# Mutational analysis of a minibinder against a hemerythrin-like protein

A helical surface that mixes nonpolar and charged side chains poses a double problem: a binder must cover the nonpolar patches without burying charges that have no partner. The site examined here, on a hemerythrin-like domain-containing protein from Mesorhizobium, was such a surface, bordered by loops. All structures and mutational effects came from computation, and none was measured experimentally.

Target sequence: MSEPHDFASGSIEFGESEGGDLNEETQHGRPHSRTSAASSRRAGTEAIPGEVMKRAHREKLNLCDSLESIADALPNVDRLKCLGTAKKIVPLLRDIHGFEETVVFPAYEAQLTPAEGKLASTSRLRVEHLEDQCFASAVAETLLAIGHGNPIESPEAVGFMLRGFFEGLRRHIAFEREHVLPRIAISDAGA

Starting sequence of the 64-residue minibinder: MRRKMTLESAEKLLKFYEKQYKKIDEELAKSKDPDAEEARRRLRRWWNRIKRYLTKIIERLKRE

This is the structural model for those sequences.
């Protein structure tokens, strides 16, 4: 299976399985910066980009966990959970992707040598953001319908859709944690 | 949920993804984002793979 490294790798599993997506980090509470807590509350305040990014990843992974719980329960339905989750998806991704594209990606690119810049641009990540946001809208519509009591014609199709979406998000996050976040940590320290 | 698909589920999933593909492609076609055309190409590749996979499953199930 030679698949491109993109969100849309299709063999029912969604996404590229070549690299395995492992999140084996044990880092919780890398604490000493008060700015990351403050930045989650305020637009426009100064923030340490790497710490904001770590928080954003945690929020996206919490969303993935909620979606997985919904998928695992099908055909059983918790309507309030579906409604609550549906309302969070699009705003969360737009906020996180906007921050990453305006703050994180420029800082990451500034850390690259010219040779690295030819090979490691953020354009693929920006493309994945667009794809994820569009699929997020479809997922949110589906969950809203379920939460409002509409019957589920095909629980298998809904489960497949949900898993494709949240596994794609997990792979995207894993790539950013492995390749982008370390360079941002260097930039943060130089500031 | 198990990974087995019935004929009905495979047909519904194929129609669902075709609808989502067309909707997302229309959104990207209207986008001013400079990366939108690359996203459209990747989306089309994804749709082609899903379509091939589900069509193969449907054809097999119809022969059974």
């Amino acid at each position: 299976m030679s698949e491109p490294h993109d969100f849309a790798s299709g063999s029912i599993e969604f996404g590229e399985s070549e690299g395995g997506d492992l999140n084996e980090e044990t880092q919780h509470g890398r604490p000493h910066s008060r700015t990351s807590a403050a930045s989650s509350r305020r637009a426009g305040t100064e923030a340490i980009p790497g710490e904001v990014m770590k928080r954003a990843h945690r929020e996206k992974l919490n969303l993935c966990d909620s979606l997985e719980s919904i998928a695992d329960a099908l055909p059983n339905v918790d309507r309030l959970k579906c409604l609550g989750t549906a309302k969070k998806i699009v705003p969360l991704l737009r906020d996180i992707h906007g921050f990453e594209e305006t703050v994180v990606f420029p800082a990451y690119e500034a850390q690259l040598t010219p040779a690295e810049g030819k090979l490691a641009s953020t354009s693929r990540l920006r493309v994945e953001h667009l794809e994820d946001q569009c699929f997020a809208s479809a997922v949110a519509e589906t969950l809203l319908a379920i939460g409002h009591g509409n019957p589920i014609e095909s629980p298998e199709a809904v489960g497949f859709m949900l898993r494709g979406f949240f596994e794609g998000l997990r792979r995207h996050i894993a790539f950013e944690r492995e390749h982008v976040l370390p360079r941002i940590a260097i930039s943060d320290a130089g500031a | 949920m198990r990974r087995k698909m019935t004929l009905e589920s495979a047909e519904k999933l194929l129609k669902f993804y075709e609808k989502q593909y067309k909707k997302i492609d229309e959104e990207l076609a209207k986008s001013k984002d400079p990366d939108a055309e690359e996203a459209r190409r990747r989306l089309r590749r994804w749709w082609n793979r899903i379509k091939r996979y589900l069509t193969k499953i449907i054809e097999r199930l119809k022969r059974e």

The starting design had no reliably modelled binding position. Each step introduced one mutation into the baseline, the best design up to that point, and the baseline changed only where stated.

## The region between the binder's helices

Mutation of Asp35 to Phe, in binder helix 2, scored about level with the starting design. The variant could be placed on the target, with Phe35 against target Arg124, but this contact brought no clear predicted advantage.

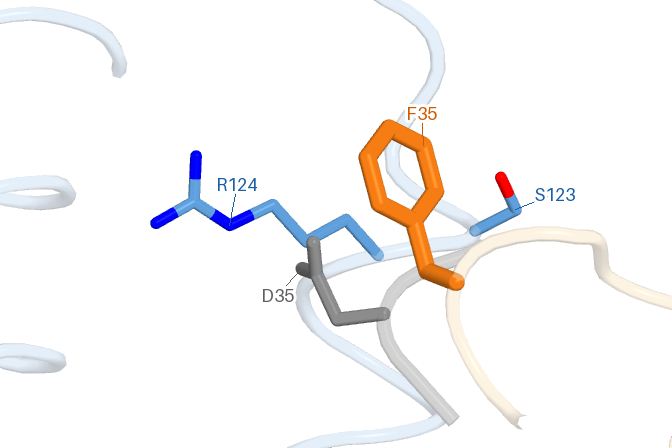
Asp35 to Phe near target Ser123 and Arg124, with the old binder overlaid on the new pose and, as in all close-ups, the old side chain gray, the new one orange and target residues blue. The close-ups each come from a single predicted structure, whose polar contacts are dashed; the text follows the consensus of the predictions, so the two can differ.

Mutation of Glu27 to Met, in helix 1, raised predicted affinity greatly and produced the new baseline. The previously unplaced binder now had a defined position, with Met27 lying against target Cys134 and Ser137. A flexible, nonpolar side chain probably suited this uncharged patch better than a carboxylate, which is costly to remove from water.

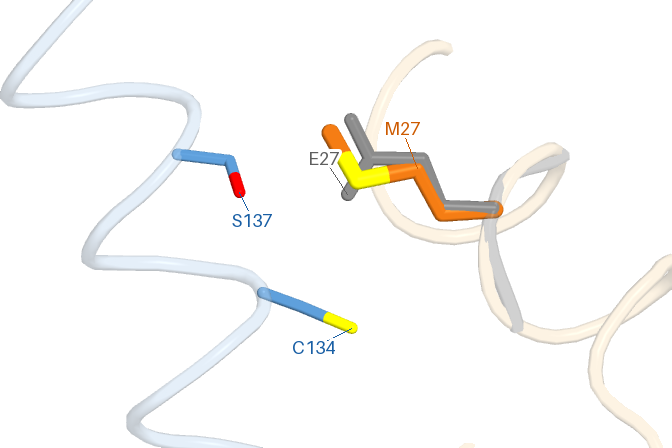
Glu27 to Met beside target Cys134 and Ser137, with the old binder overlaid on the new pose.

## The contact faces of both helices

With Gln20 to Arg, in helix 1, the binder was predicted to bind worse. Gln20 had made only glancing contact with target Ala138 and Met161, whereas Arg20 formed a hydrogen bond to target Thr142 and the binder shifted. The new bond may not have offset the cost of fitting a long, charged side chain into largely nonpolar surroundings.

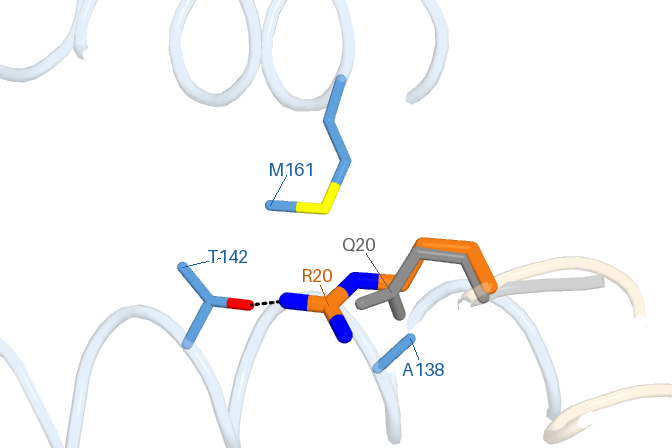
Gln20 to Arg, with target Ala138, Thr142 and Met161.

Changing Glu38 to Ala, in helix 2, lowered predicted affinity. Glu38 had rested on target Val127, which the alanine scarcely reached. The binder moved and its Lys12 met target Ser154, but the net loss suggested that the carbon portion of the glutamate had provided useful cover for the valine.

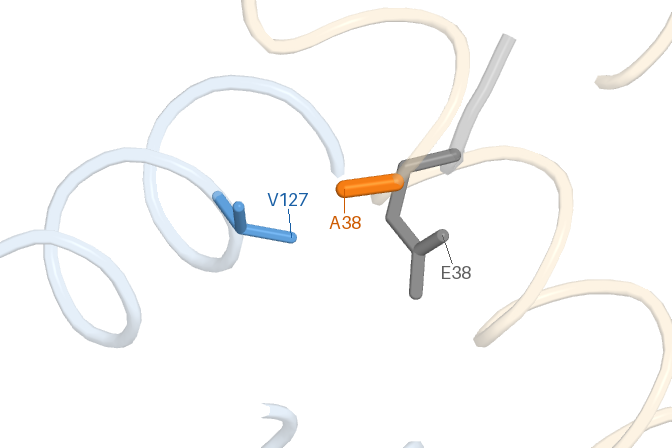
Glu38 to Ala next to target Val127.

Met5 to Val, in the binder's N-terminal loop, left predicted affinity essentially unchanged. Met5 had only brushed target Glu156, and Val5 made no persistent contact. A shift brought binder Lys12 against target Ser154 and binder Arg49 against target Phe14, with no evident net benefit.

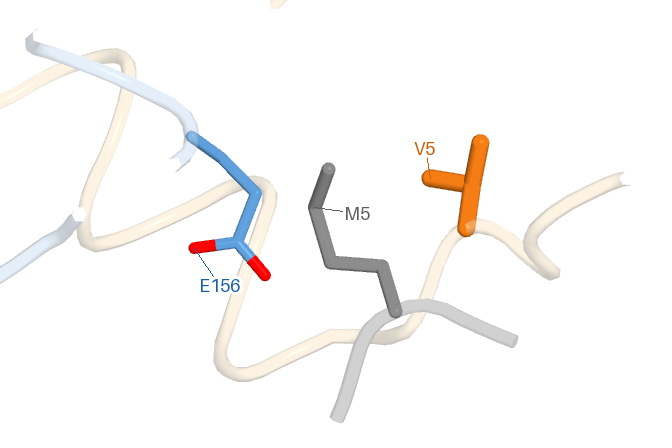
Met5 to Val near target Glu156.

The Leu28 to Val variant, altered in helix 1, scored far below the baseline. Leu28 had sat against target Leu130 and Cys134, and with valine the binder could no longer be placed reliably. Valine is shorter, branches closer to the backbone and favors helices less, so nonpolar character alone appeared insufficient here.

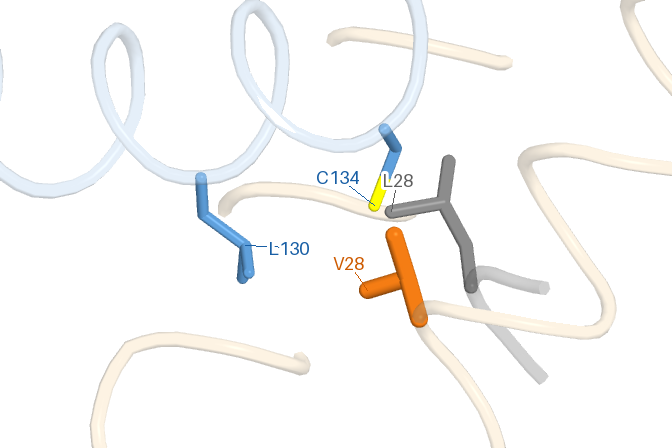
Leu28 to Val, with target Leu130 and Cys134.

Predicted affinity fell when Lys23, in helix 1, was changed to Arg. Both residues formed a salt bridge with target Glu141, but in the variant the binder shifted, separating its Ile24 from target Phe135 and its Met27 from target Ser137. The bulkier guanidinium group may have kept the charge pair at the expense of neighboring packing.

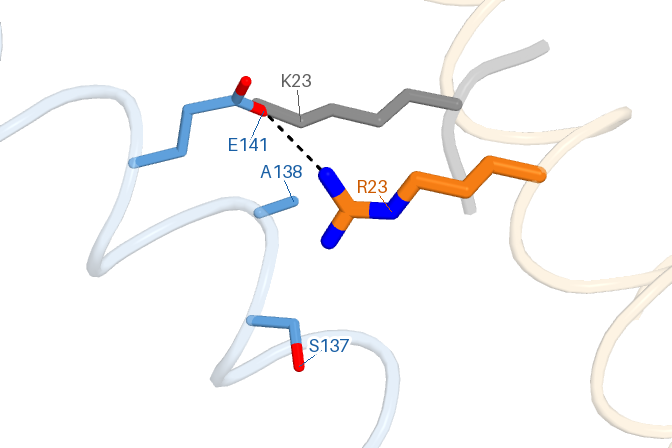
Lys23 to Arg, with target Ser137, Ala138 and Glu141.

## Helix 2 and the surface around target Val127

Mutation of Arg42 to Tyr caused a large fall in predicted affinity. Arg42 had lain against target Val127 and Glu131 and formed a salt bridge with the latter, while the variant had no dependable placement. A rigid, neutral ring presumably could not replace a flexible chain ending in a positive charge.

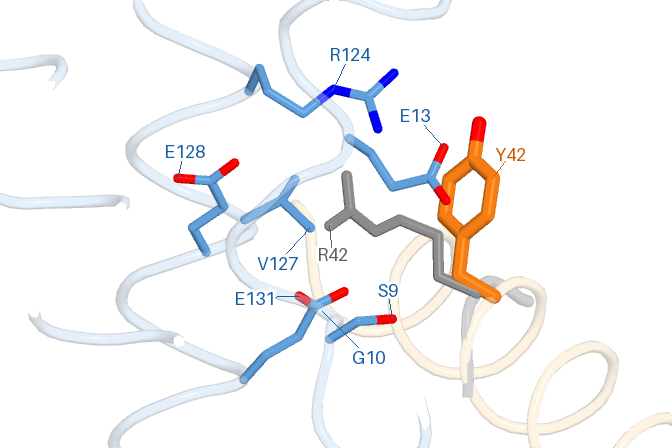
Arg42 to Tyr, with the variant overlaid on the earlier pose among target residues including Arg124, Val127, Glu128 and Glu131.

With Asp35 to Asn, the binder was predicted to bind better, and this variant became the baseline. Both side chains contacted target Val127, although the binder's position shifted. Because the two are nearly the same size, a plausible explanation was that a neutral amide was easier than a carboxylate to hold against the valine.

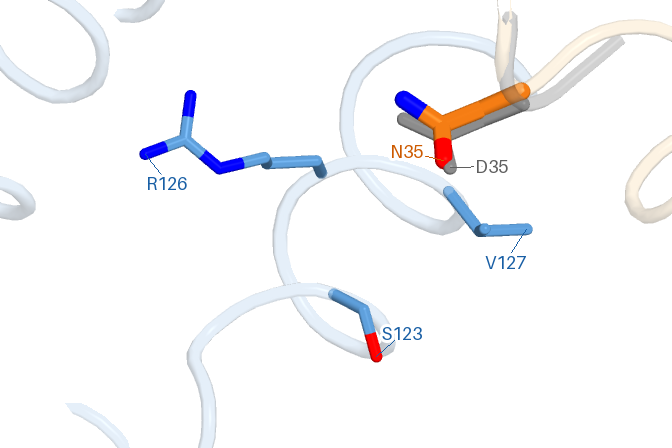
Asp35 to Asn, with target Ser123, Arg126 and Val127.

Mutation of Asn35 to Glu scored below this baseline. Glu35 kept the contact with target Val127 and added one with target Arg126, though without a salt bridge, and binder Ala39 reached target Glu131. The added contacts did not explain the decline, but both acidic residues had now fared worse than asparagine, consistent with a penalty for negative charge. Phenylalanine had been tested only before Met27 was present and was not directly comparable.

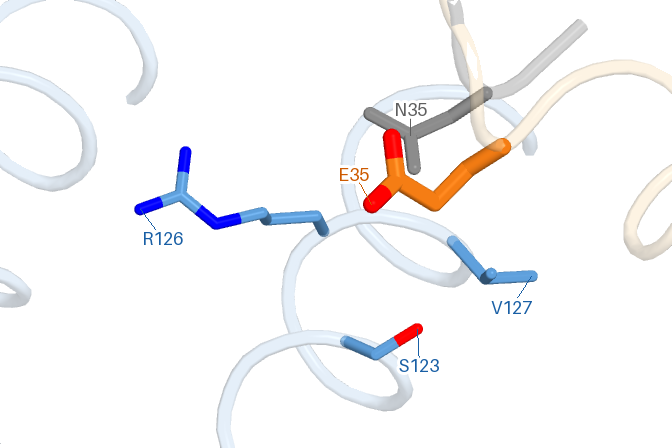
Asn35 to Glu, with target Ser123, Arg126 and Val127.

## Contacts near the target's N-terminal loop

Leu13 to Tyr, in helix 1, made no appreciable difference to predicted affinity. Leu13 had contacted target Ala157 and Phe160, and Tyr13 retained both while extending to target Phe7 and Glu156. The binder shifted, and its Tyr17 formed a hydrogen bond to the backbone of target Met161. The position thus seemed to accommodate a ring without rewarding the extra contact.

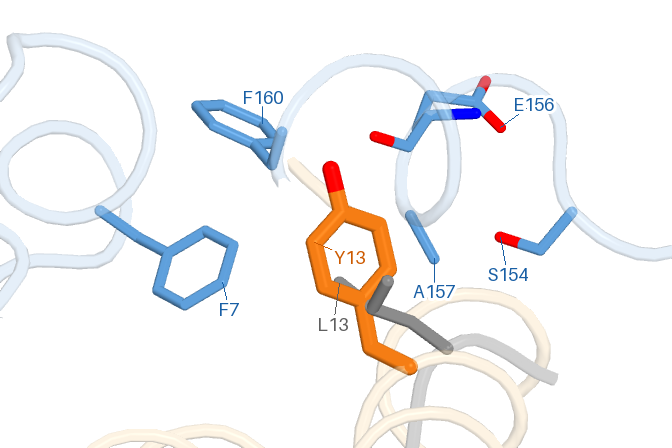
Leu13 to Tyr, with target Phe7, Ser154, Glu156, Ala157 and Phe160.

The Trp46 to Phe variant, altered in helix 2, scored about the same as the baseline. Trp46 had touched target Ile12, whereas the smaller ring found no lasting partner, and a shift brought binder Ala39 against target Glu131. Either the tryptophan's loop contact contributed little or the rearrangement compensated for its loss.

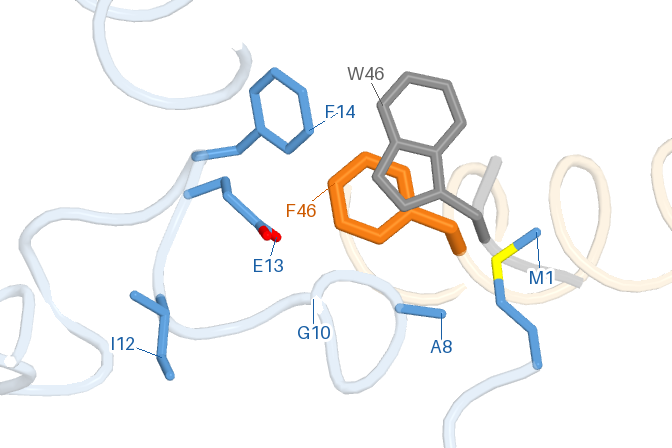
Trp46 to Phe, with target loop residues including Ala8, Ile12 and Phe14.

## Central helix 2 and the binder's N-terminus

When Arg42 was changed to Met, the binder was predicted to bind far worse. In this baseline, Arg42 had contacted target Arg124, Val127 and Glu131 and formed salt bridges with target Glu128 and Glu131, despite the nearby like charge of Arg124. With methionine, no reliable binding position remained. Methionine preserves much of arginine's length and flexibility, so this result and the tyrosine result together pointed to the charged end group as the likely requirement.

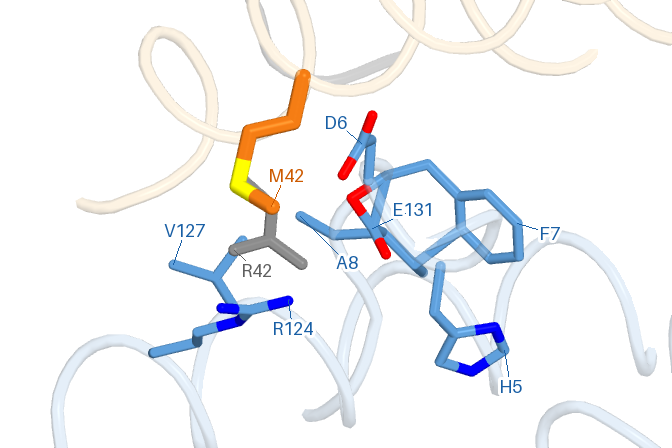
Arg42 to Met, with target residues including Phe7, Arg124, Val127 and Glu131.

Mutation of Leu43 to His, in helix 2, raised predicted affinity and was carried forward. Neither side chain touched the target consistently, but the binder shifted and its Ile24 came to rest on target Ala138. The effect was probably indirect, perhaps through the way the binder's helices sat together, and the contacts did not establish a cause.

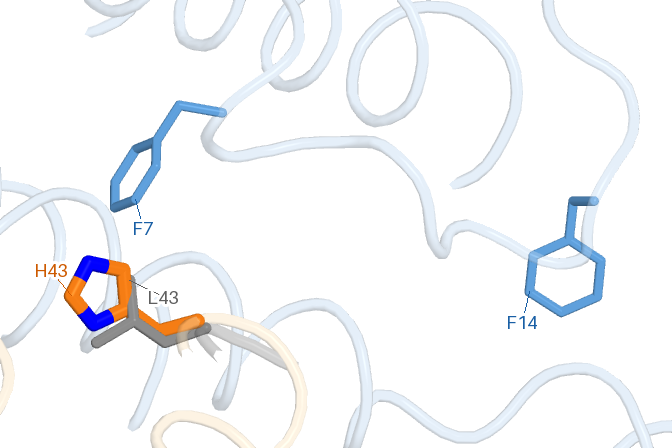
Leu43 to His, with target Phe7 and Phe14.

Met1 to Phe, at the binder's N-terminus, scored on a par with the baseline. The binder's position shifted, but neither residue engaged the target in a stable way, as might be expected of a loose chain end.

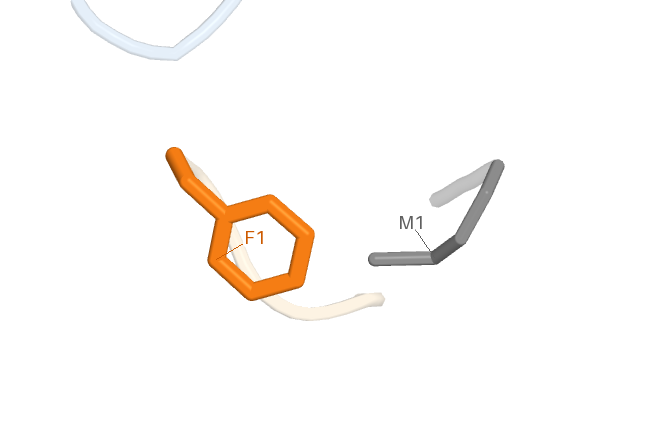
Met1 to Phe, with the old binder overlaid on the new pose and no target residue close enough to draw.

## The resulting design

The best design combined Glu27 to Met, Asp35 to Asn and Leu43 to His. It was predicted to bind far better than the starting design, and its interface was modelled with confidence.

Final sequence: MRRKMTLESAEKLLKFYEKQYKKIDEMLAKSKDPNAEEARRRHRRWWNRIKRYLTKIIERLKRE

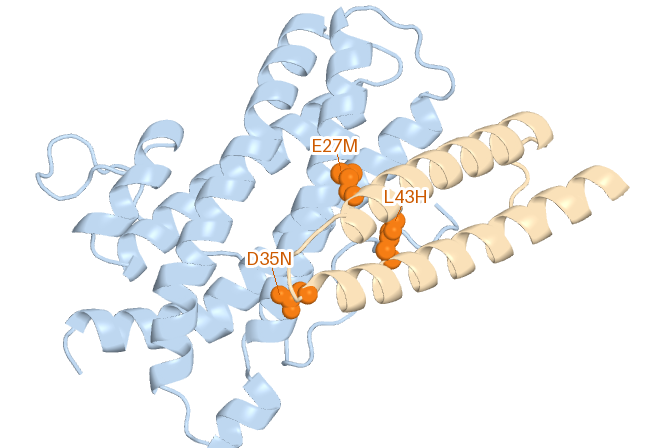
The final complex, with the target pale blue, the binder pale orange and side chains that differ from the start shown as orange spheres.

## What the predictions favored

On binder helix 1, the predictions favored nonpolar side chains with enough reach to cover the surface around target Cys134. Met27 lay on target Cys134 and Ser137, Leu28 on target Leu130 and Cys134, and Ile24 on target Cys134, Phe135 and Ala138. Nearby, Gln20 met target Phe135 and Lys23 paired with target Glu141. Leu13 and Phe16 covered the patch around target Ala157, where position 13 accepted leucine or tyrosine. Phe16 and Ile24 were never varied, so their roles rested on the modelled structure alone.

On helix 2, the strongest preference was for arginine at position 42, opposite target Glu128 and Glu131. Around target Val127, the predictions favored a neutral amide at position 35 and the longer Glu38 over alanine. Histidine was preferred to leucine at position 43 despite lacking steady contact, while the mutations tried at positions 1, 5 and 46 mattered little.

The predictions argued against acidic residues at positions 27 and 35, shortening at 28 or 38, arginine at 20 or 23, and neutral replacements at 42. Added contacts alone were a poor guide, and the favored design instead matched side-chain length and charge to each patch of the target.